# Designing a nanobody against ClpB

The target is the ATP-dependent Clp protease ATP-binding subunit ClpB from Eubacteriales, possibly a single domain of it.

Target sequence: MVLFKSRYEKELDALMTKIDMNMSNNYKDNAQADFQELESRFTEMKEQGRLKEKTCLYYENRVSDYREKLKGYTHKDQKPYWT

Starting nanobody, numbered sequentially along the chain: QVQLVESGGGLVQAGGSLRLSCAVSGRTDRIALVGWFRQAPGKEREFVATIVWYDDFTLYADSVKGRFTISRDTAKNMVFLQMNSLKIEDTALYYCAVITSPGFSDYYQPKAYSYWGQGTQVTVSS

Modelled complex:
């Protein structure tokens, strides 16, 4: 059985991936901008009925996780990134 | 669940070009990021370039910026690495690899990638 992601799911996955890449590079402004876009696009897709109910639950959980990670992730509160 | 096969390696003189291909199969709906890594004899695998699977966003290692270009054709499930202005230091076994879902850290580390190809050899001679 072949599973196809809709173009809406592909867009959301790409935004999440870009957040991860920008956080890896400690690019705080870019990560926050991508997250704002993720929230905005996800909200629009829900309101327009573009996502199945199970898919909405999945992305709600992922958005919540990113929101917690990015809370306070700004230049003002930036801590040095060390590995 | 995801299989990767690299091709396009070979012997080339310094200053030359090669184009590597990575054929991706299996659960291709479960790919977030595709990366190229390389490993020279006696060295650790090092990051080369990466591309978001469903977007054109790319990042490159500093040592290859301006010389290498990563691209994708999702209709054919292919990722390419165009390598121009090759140097002897680019000699290595080149691997493609995938991260299957968002939520990763440190895209430049091999540990982040779940599936790997067998590699294709690139040898640059003077």
């Amino acid at each position: 059985m072949v599973l196809f992601k809709s173009r809406y799911e592909k867009e959301l996955d790409a935004l999440m991936t870009k957040i991860d890449m920008n956080m890896s590079n400690n690019y705080k402004d870019n990560a926050q901008a991508d997250f704002q876009e993720l929230e905005s696009r996800f909200t629009e897709m829900k309101e327009q009925g573009r996502l199945k109910e199970k898919t909405c639950l999945y992305y709600e959980n992922r958005v919540s996780d990113y929101r917690e990670k990015l809370k306070g992730y700004t230049h003002k509160d930036q801590k040095p990134y060390w590995t | 669940q995801v299989q990767l096969v690299e091709s396009g390696g070979g012997l080339v003189q310094a200053g030359g070009s090669l184009r590597l291909s990575c054929a991706v199969s299996g659960r291709t709906d479960r790919i977030a990021l595709v990366g190229w890594f390389r490993q020279a004899p006696g060295k650790e695998r090092e990051f080369v370039a990466t591309i978001v699977w469903y977007d054109d966003f790319t990042l490159y290692a500093d040592s290859v910026k301006g010389r290498f270009t990563i691209s994708r054709d999702t209709a054919k499930n292919m990722v390419f690495l165009q390598m121009n202005s090759l140097k002897i230091e680019d000699t290595a076994l080149y691997y493609c690899a995938v991260i299957t879902s968002p939520g990763f850290s440190d895209y430049y580390q091999p540990k982040a990638y779940s599936y790997w190809g067998q590699g294709t050899q690139v040898t640059v001679s003077s």

All structures and binding effects here are computed predictions, not measurements.

## Around target M21 and N25

What does Y107I, in the binder's CDR3, do to the starting design?

Result: Predicted affinity is lower. Y107 lies against target M21, S24 and N25 and hydrogen-bonds to N25. Isoleucine keeps the M21 contact and bonds to S24 through its backbone, but has no hydroxyl to offer N25. Binder Y108 takes over there, apparently without making up the difference. The starting design remains the parent.

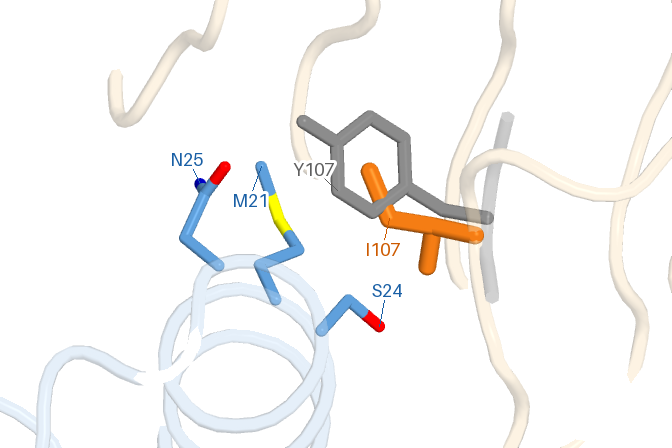
Y107I beside target M21, S24 and N25, with the old side chain gray, the new one orange and target residues blue. In every panel, a dashed line is a polar contact in that particular model; a bond that most other predictions lack is treated as absent in the text.

How does L59S, in CDR2, compare?

Result: Computed binding goes up. Leucine rests on target M21, whereas serine only grazes M21 and N25. Binder V52 also loses M21, but Y108 gains contact and a hydrogen bond with target N25. A small polar residue may suit this edge of the hydrophobic patch better. This variant becomes the parent.

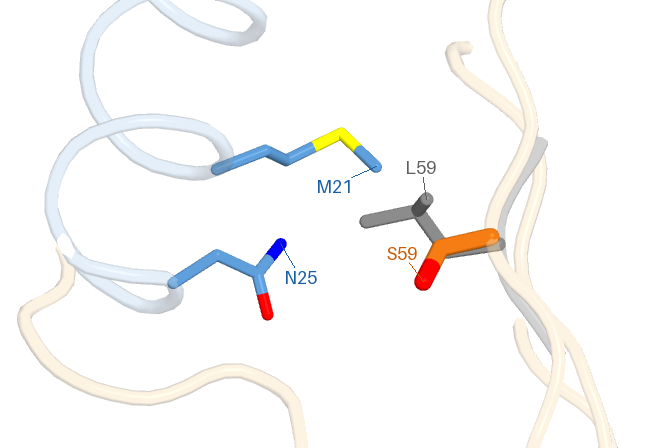
L59S near target M21 and N25.

What follows from adding R30K, F57Q and Y108W?

Result: The variant ranks better. Q57 preserves phenylalanine's contacts with target K18 and M21, and its amide adds a hydrogen bond to N22. W108 leans on target S24, where tyrosine bonded to N25, and K30 in CDR1 brushes target K5. No edit can be credited alone, and all three carry forward.

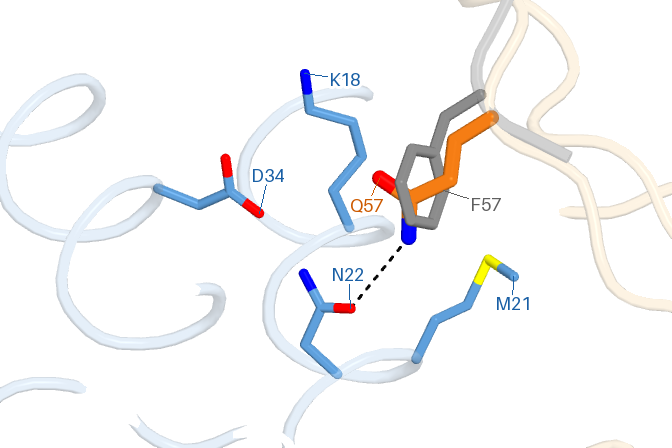
F57Q with target K18, M21 and N22.

## CDR3 along the helix bearing target D20

What happens with S105F alone?

Result: There is a large predicted loss. Serine hardly reaches target S24, while phenylalanine covers T17, D20 and M21 and makes a backbone hydrogen bond to S24. Neighboring binder F104 gains target Y66 and K69, but Q57 loses its bond to target N22 and P102 leaves target D13. Fitting the ring may disturb the rest of this parent's interface. The edit is not kept.

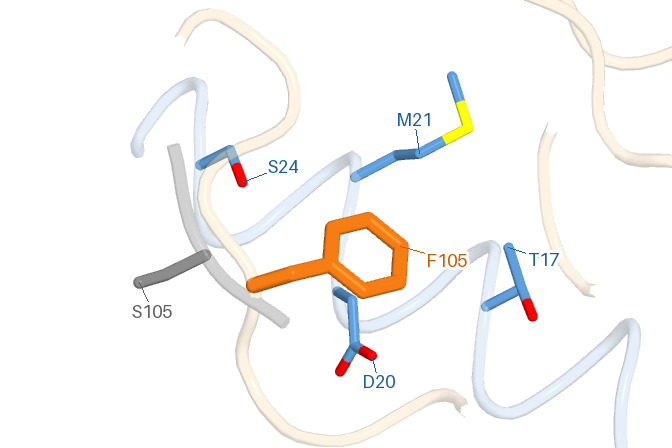
S105F against target T17, D20, M21 and S24.

What if G103N, S105F, Y107I and A112D are made together?

Result: The combination is expected to enhance affinity, and it becomes the parent. F105 sits against target T17 and D20, with backbone bonds to D20 and S24. I107 gives up tyrosine's bond to target N25 but still touches M21 and S24. N103 retains glycine's backbone bond to target D20, and D112 has no lasting target contact.

S105F and Y107I each ranked worse alone, so their value depends on context. A smaller residue at 107 may help the loop accommodate F105, but the contributions cannot be separated.

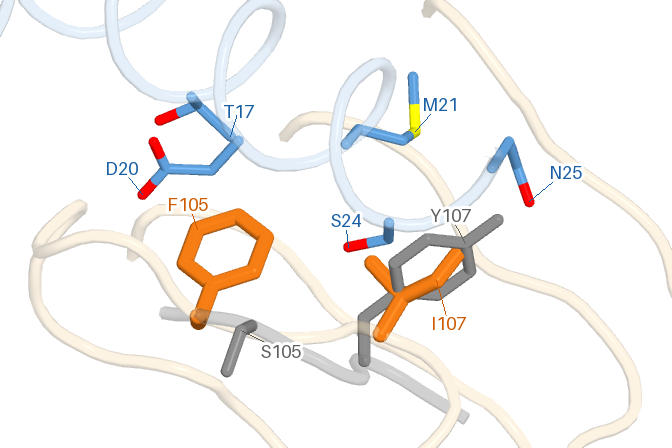
Y107I and S105F along target T17, D20, M21, S24 and N25.

## The three loops across the helical face

How does the parent respond to V52I, S59G, F104M and I107L?

Result: Computed binding goes down sharply. G59 loses serine's hold on target M21 and N25, and L107 lies less closely against target S24. I52 adds target K18 to valine's contacts. M104 reaches the same target D65, Y66 and K69 as phenylalanine, though a flexible chain may fill that surface less well than a flat ring. The parent stays.

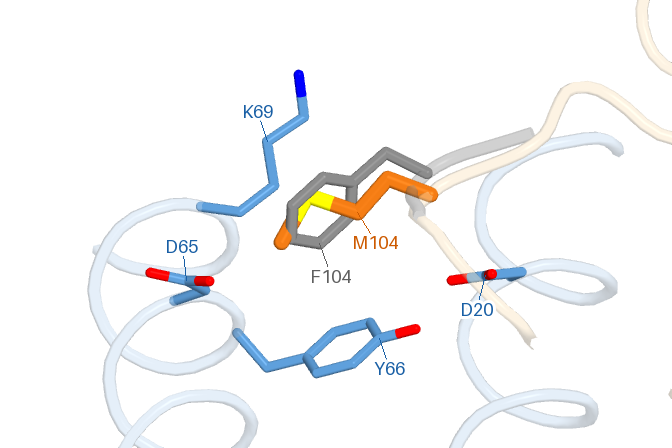
F104M among target D20, D65, Y66 and K69.

What about V52G, Y54N, P102D and I107L?

Result: This variant ranks far worse and is dropped. It has no reliably modelled placement, so its contacts are unknown. In the parent, V52 meets target A14, T17 and M21, Y54 meets K10, and P102 meets M16. Replacing them removes much nonpolar surface, a plausible cause.

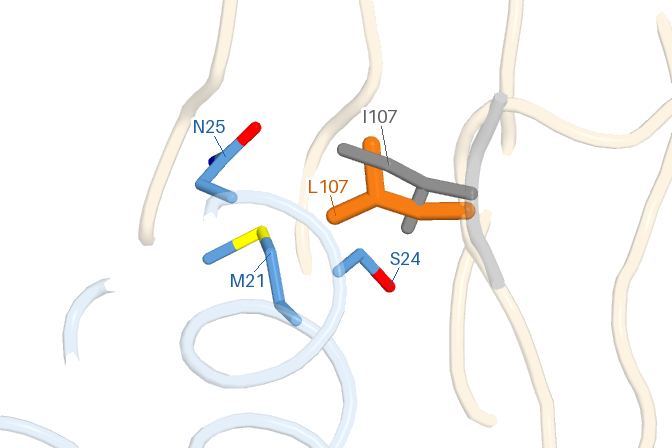
I107L near target M21, S24 and N25, with the variant laid onto the parent's pose.

Where do S59D, F105L and D106V lead?

Result: Predicted affinity is much lower, and the parent is retained. The binding arrangement is uncertain. The edits put a charge where S59 touches target M21, remove the ring lying on target T17 and D20, and make a marginal contact near target S24 hydrophobic. Any of these could contribute.

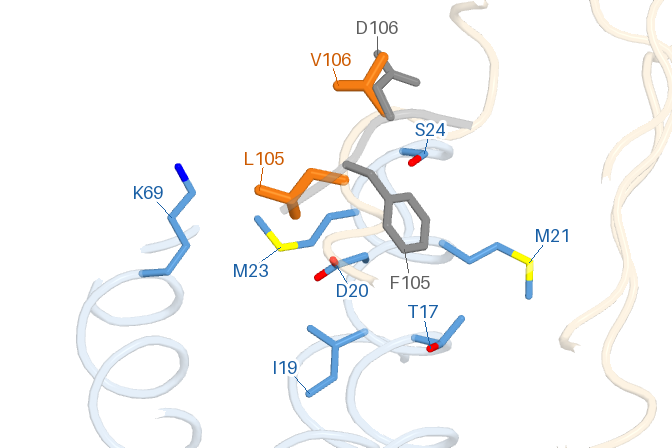
F105L and D106V near target T17, D20 and S24, superimposed on the parent's pose.

What is the effect of D29S, N103G and D106G?

Result: They bring a large predicted loss and are discarded. S29 and G103 keep their backbone bonds to target K5 and D20, respectively, and G106 forms one to S24. However, binder F104 loses its backbone bond to target D20, and S59 lets go of target M21 and N25. The added glycines may loosen CDR3.

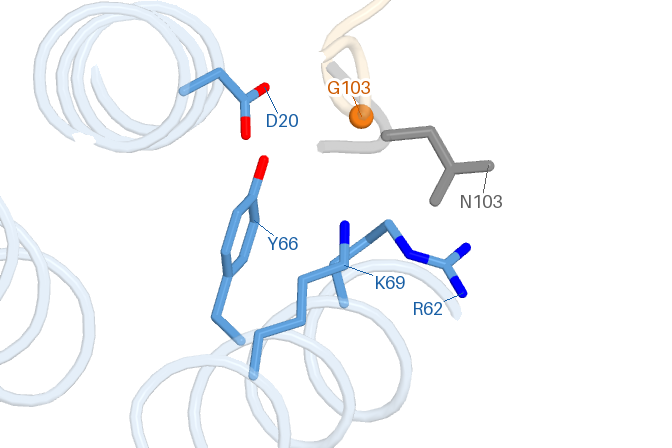
N103G with target D20, R62, Y66 and K69.

How do R27F, F104Y and F105L fare?

Result: The variant ranks far below the parent, which stays. No dependable complex emerges. R27 only skims target L3 in the parent, whereas both phenylalanines lie against target helices. Adding a hydroxyl to one and removing the other's ring seems the likelier cause, though neither is isolated.

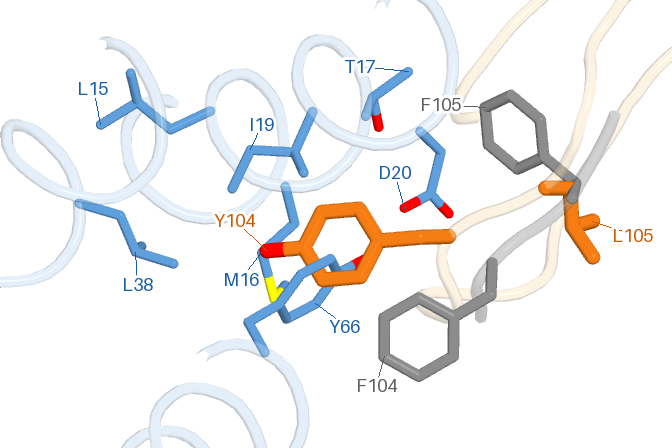
F104Y and F105L near target T17, D20 and Y66, overlaid on the parent's pose.

What do D29S, D106G and W108Y do?

Result: These edits are expected to reduce affinity greatly and are not kept. Locally little is lost: Y108 retains tryptophan's target S24 contact and N25 bond, and S29 still bonds to target K5. Elsewhere, binder P102 loses its backbone bond to target R62, and F104 leaves target D65. Both variants pairing D29S with D106G fare poorly, so one or both aspartates may matter in ways the contacts do not show.

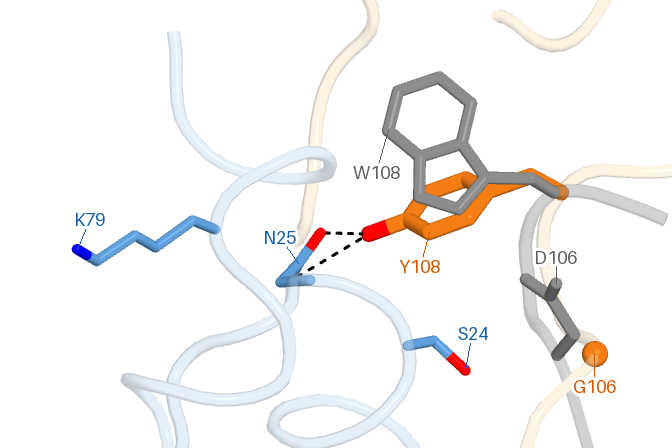
W108Y and D106G near target S24 and N25.

What comes of V52D, P102L, F104R and W108N?

Result: Computed binding falls steeply, leaving the parent in place. The variant's position on the target is unresolved. Charges replace nonpolar residues facing target A14 and M21 (V52) and Y66 (F104), and shedding their water would probably be costly. The loop also loses a rigid proline and the tryptophan beside target S24.

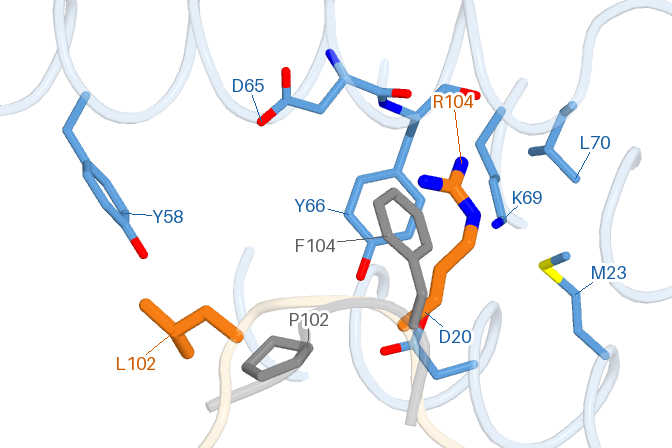
P102L and F104R near target D20, D65, Y66 and K69, laid onto the parent's pose.

How does a variant with R27I, V52F and T58V rank?

Result: It ranks far worse and is set aside, with no trustworthy model of its contacts. R27 and T58 are peripheral in the parent, while V52 sits directly against target A14, T17 and M21. Phenylalanine may be too bulky there, though the other edits cannot be cleared.

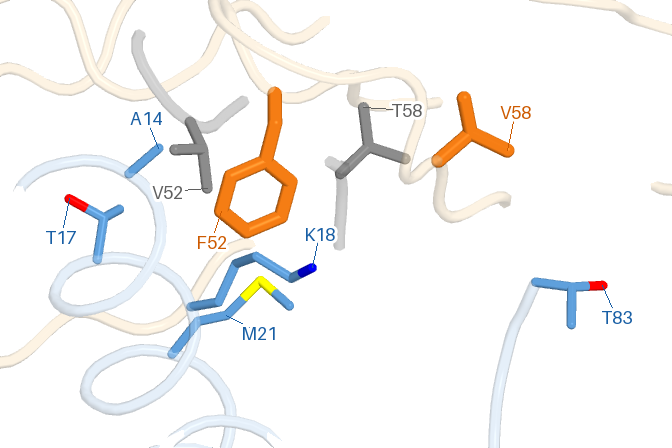
V52F and T58V near target A14, T17, K18 and M21.

## Polar and charged parts of the target surface

What does the single edit F105Y do?

Result: Predicted affinity is lower, so F105 stays. Tyrosine hydrogen-bonds to the backbone of target T17, but no longer rests against that residue and loses the backbone bond to target D20. Binder Q57 regains its bond to target N22. The hydroxyl appears to shift the ring, costing more than the new bonds return.

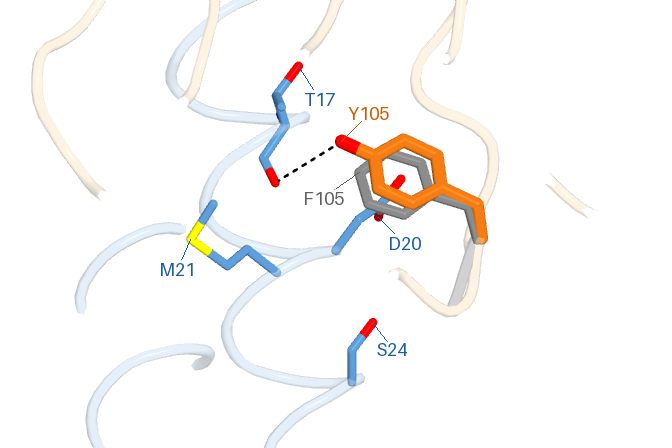
F105Y with target T17, D20, M21 and S24.

What happens with A32Y, S59N, F104L and I107Y?

Result: The predicted loss is large, and none is kept. L104 only grazes target K69, giving up phenylalanine's contacts with D65 and Y66 and its backbone bond to D20. Y32 meets target D13 where alanine met T17. N59 and Y107 both bond to target N25, but N59 and V52 lose target M21. Polar contacts at the edge apparently cannot replace the lost packing.

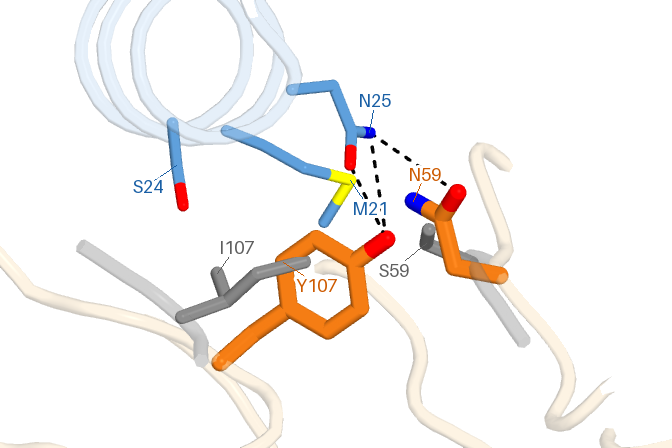
I107Y and S59N beside target M21, S24 and N25.

How do L33R, Y54H and Q57E compare with the parent?

Result: Computed binding drops heavily, and the parent stands. The modelled complex is too uncertain to read. Glutamate could in principle pair with target K18, but arginine brings a bulky charge where L33 touches target T17, and histidine offers target K10 a smaller ring.

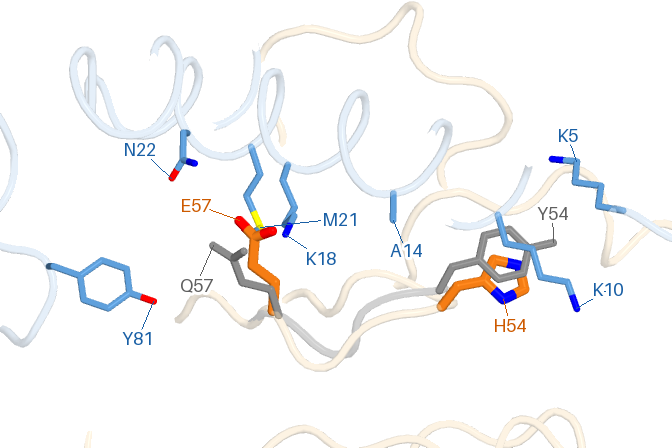
Q57E and Y54H near target K10, K18 and N22, superimposed on the parent's pose.

What does Y54K do by itself?

Result: It is expected to reduce affinity sharply and is not adopted. Tyrosine lies against target K10, and an aromatic ring is a good partner for a lysine side chain. K54 instead puts two positive charges close together. Repulsion may explain why binder D29, L33 and V52 also lose their contacts with target K5, T17 and A14, respectively.

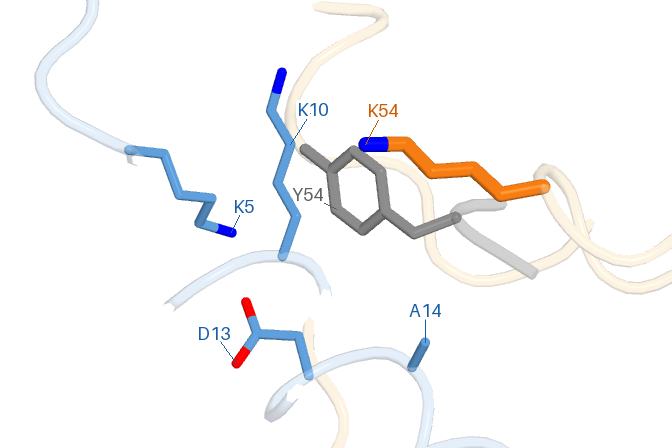
Y54K near target K5, K10, D13 and A14.

What is the outcome of D29S, A32V, Q57K and I107Y?

Result: The variant ranks much worse and is dropped. Its placement is unreliable, so explanations are tentative. Q57 touches target K18 in the parent, and lysine there could repeat the meeting of like charges. Valine and tyrosine also add bulk beside target T17 and M21.

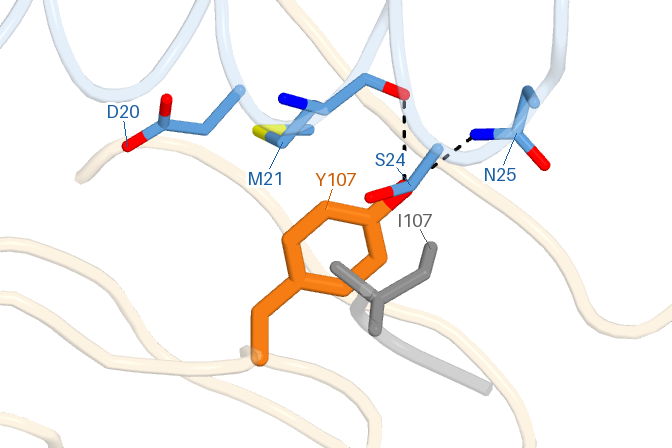
I107Y near target D20, M21, S24 and N25.

How do K30S, F105L, I107F and W108R affect the parent?

Result: Computed binding goes down, and the parent is kept. L105 retains the backbone bond to target S24 but loses T17 and D20. F107 spans target M21, S24 and N25 without isoleucine's backbone bond, R108 bonds to N25 but leaves S24, and S30 just brushes target K5. Since this complex stays well defined, F105L need not by itself cause the uncertain placements seen earlier.

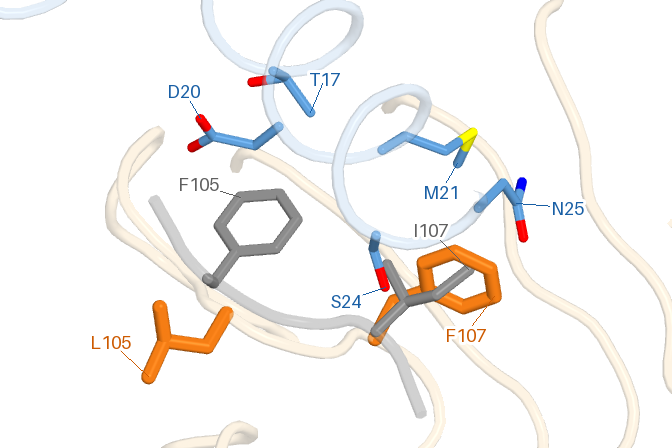
I107F and F105L along target T17, D20, M21, S24 and N25.

## The whole interface

The best design carries R30K, F57Q, L59S, G103N, S105F, Y107I, Y108W and A112D. It ranks far better than the start, and its interface is confidently predicted.

Final sequence: QVQLVESGGGLVQAGGSLRLSCAVSGRTDKIALVGWFRQAPGKEREFVATIVWYDDQTSYADSVKGRFTISRDTAKNMVFLQMNSLKIEDTALYYCAVITSPNFFDIWQPKDYSYWGQGTQVTVSS

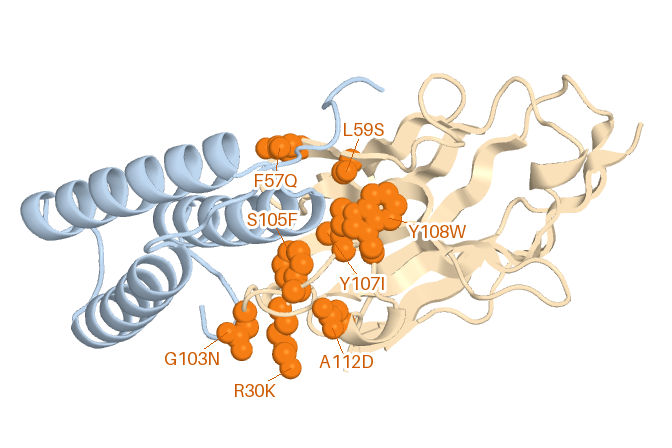
The final complex, with the target pale blue, the binder pale orange and side chains that differ from the start as orange spheres.

The predictions favor nonpolar cover over target A14, T17 and M21, supplied by compact binder residues A32, L33, V52 and I107. In this CDR3, they favor phenylalanine at 105 against target T17 and D20, and at 104 against D65, Y66 and K69. The loop's backbone bonds to target D20, S24 and R62, with P102 resting on M16.

Around that core, the favored design offers target K10 an aromatic ring (Y54) and target K18 a salt bridge (D55) and a neutral neighbor (Q57). Small, polar S59 and aromatic W108 hydrogen-bond to target N25.

Single edits argue against a positive charge at binder position 54 and a hydroxyl on the ring at 105. Combined edits suggest, less firmly, avoiding changes to V52 or F104 and extra glycines in CDR3. The CDR3 residues are best judged together, since the predictions favor F105 and I107 only as part of a jointly edited loop.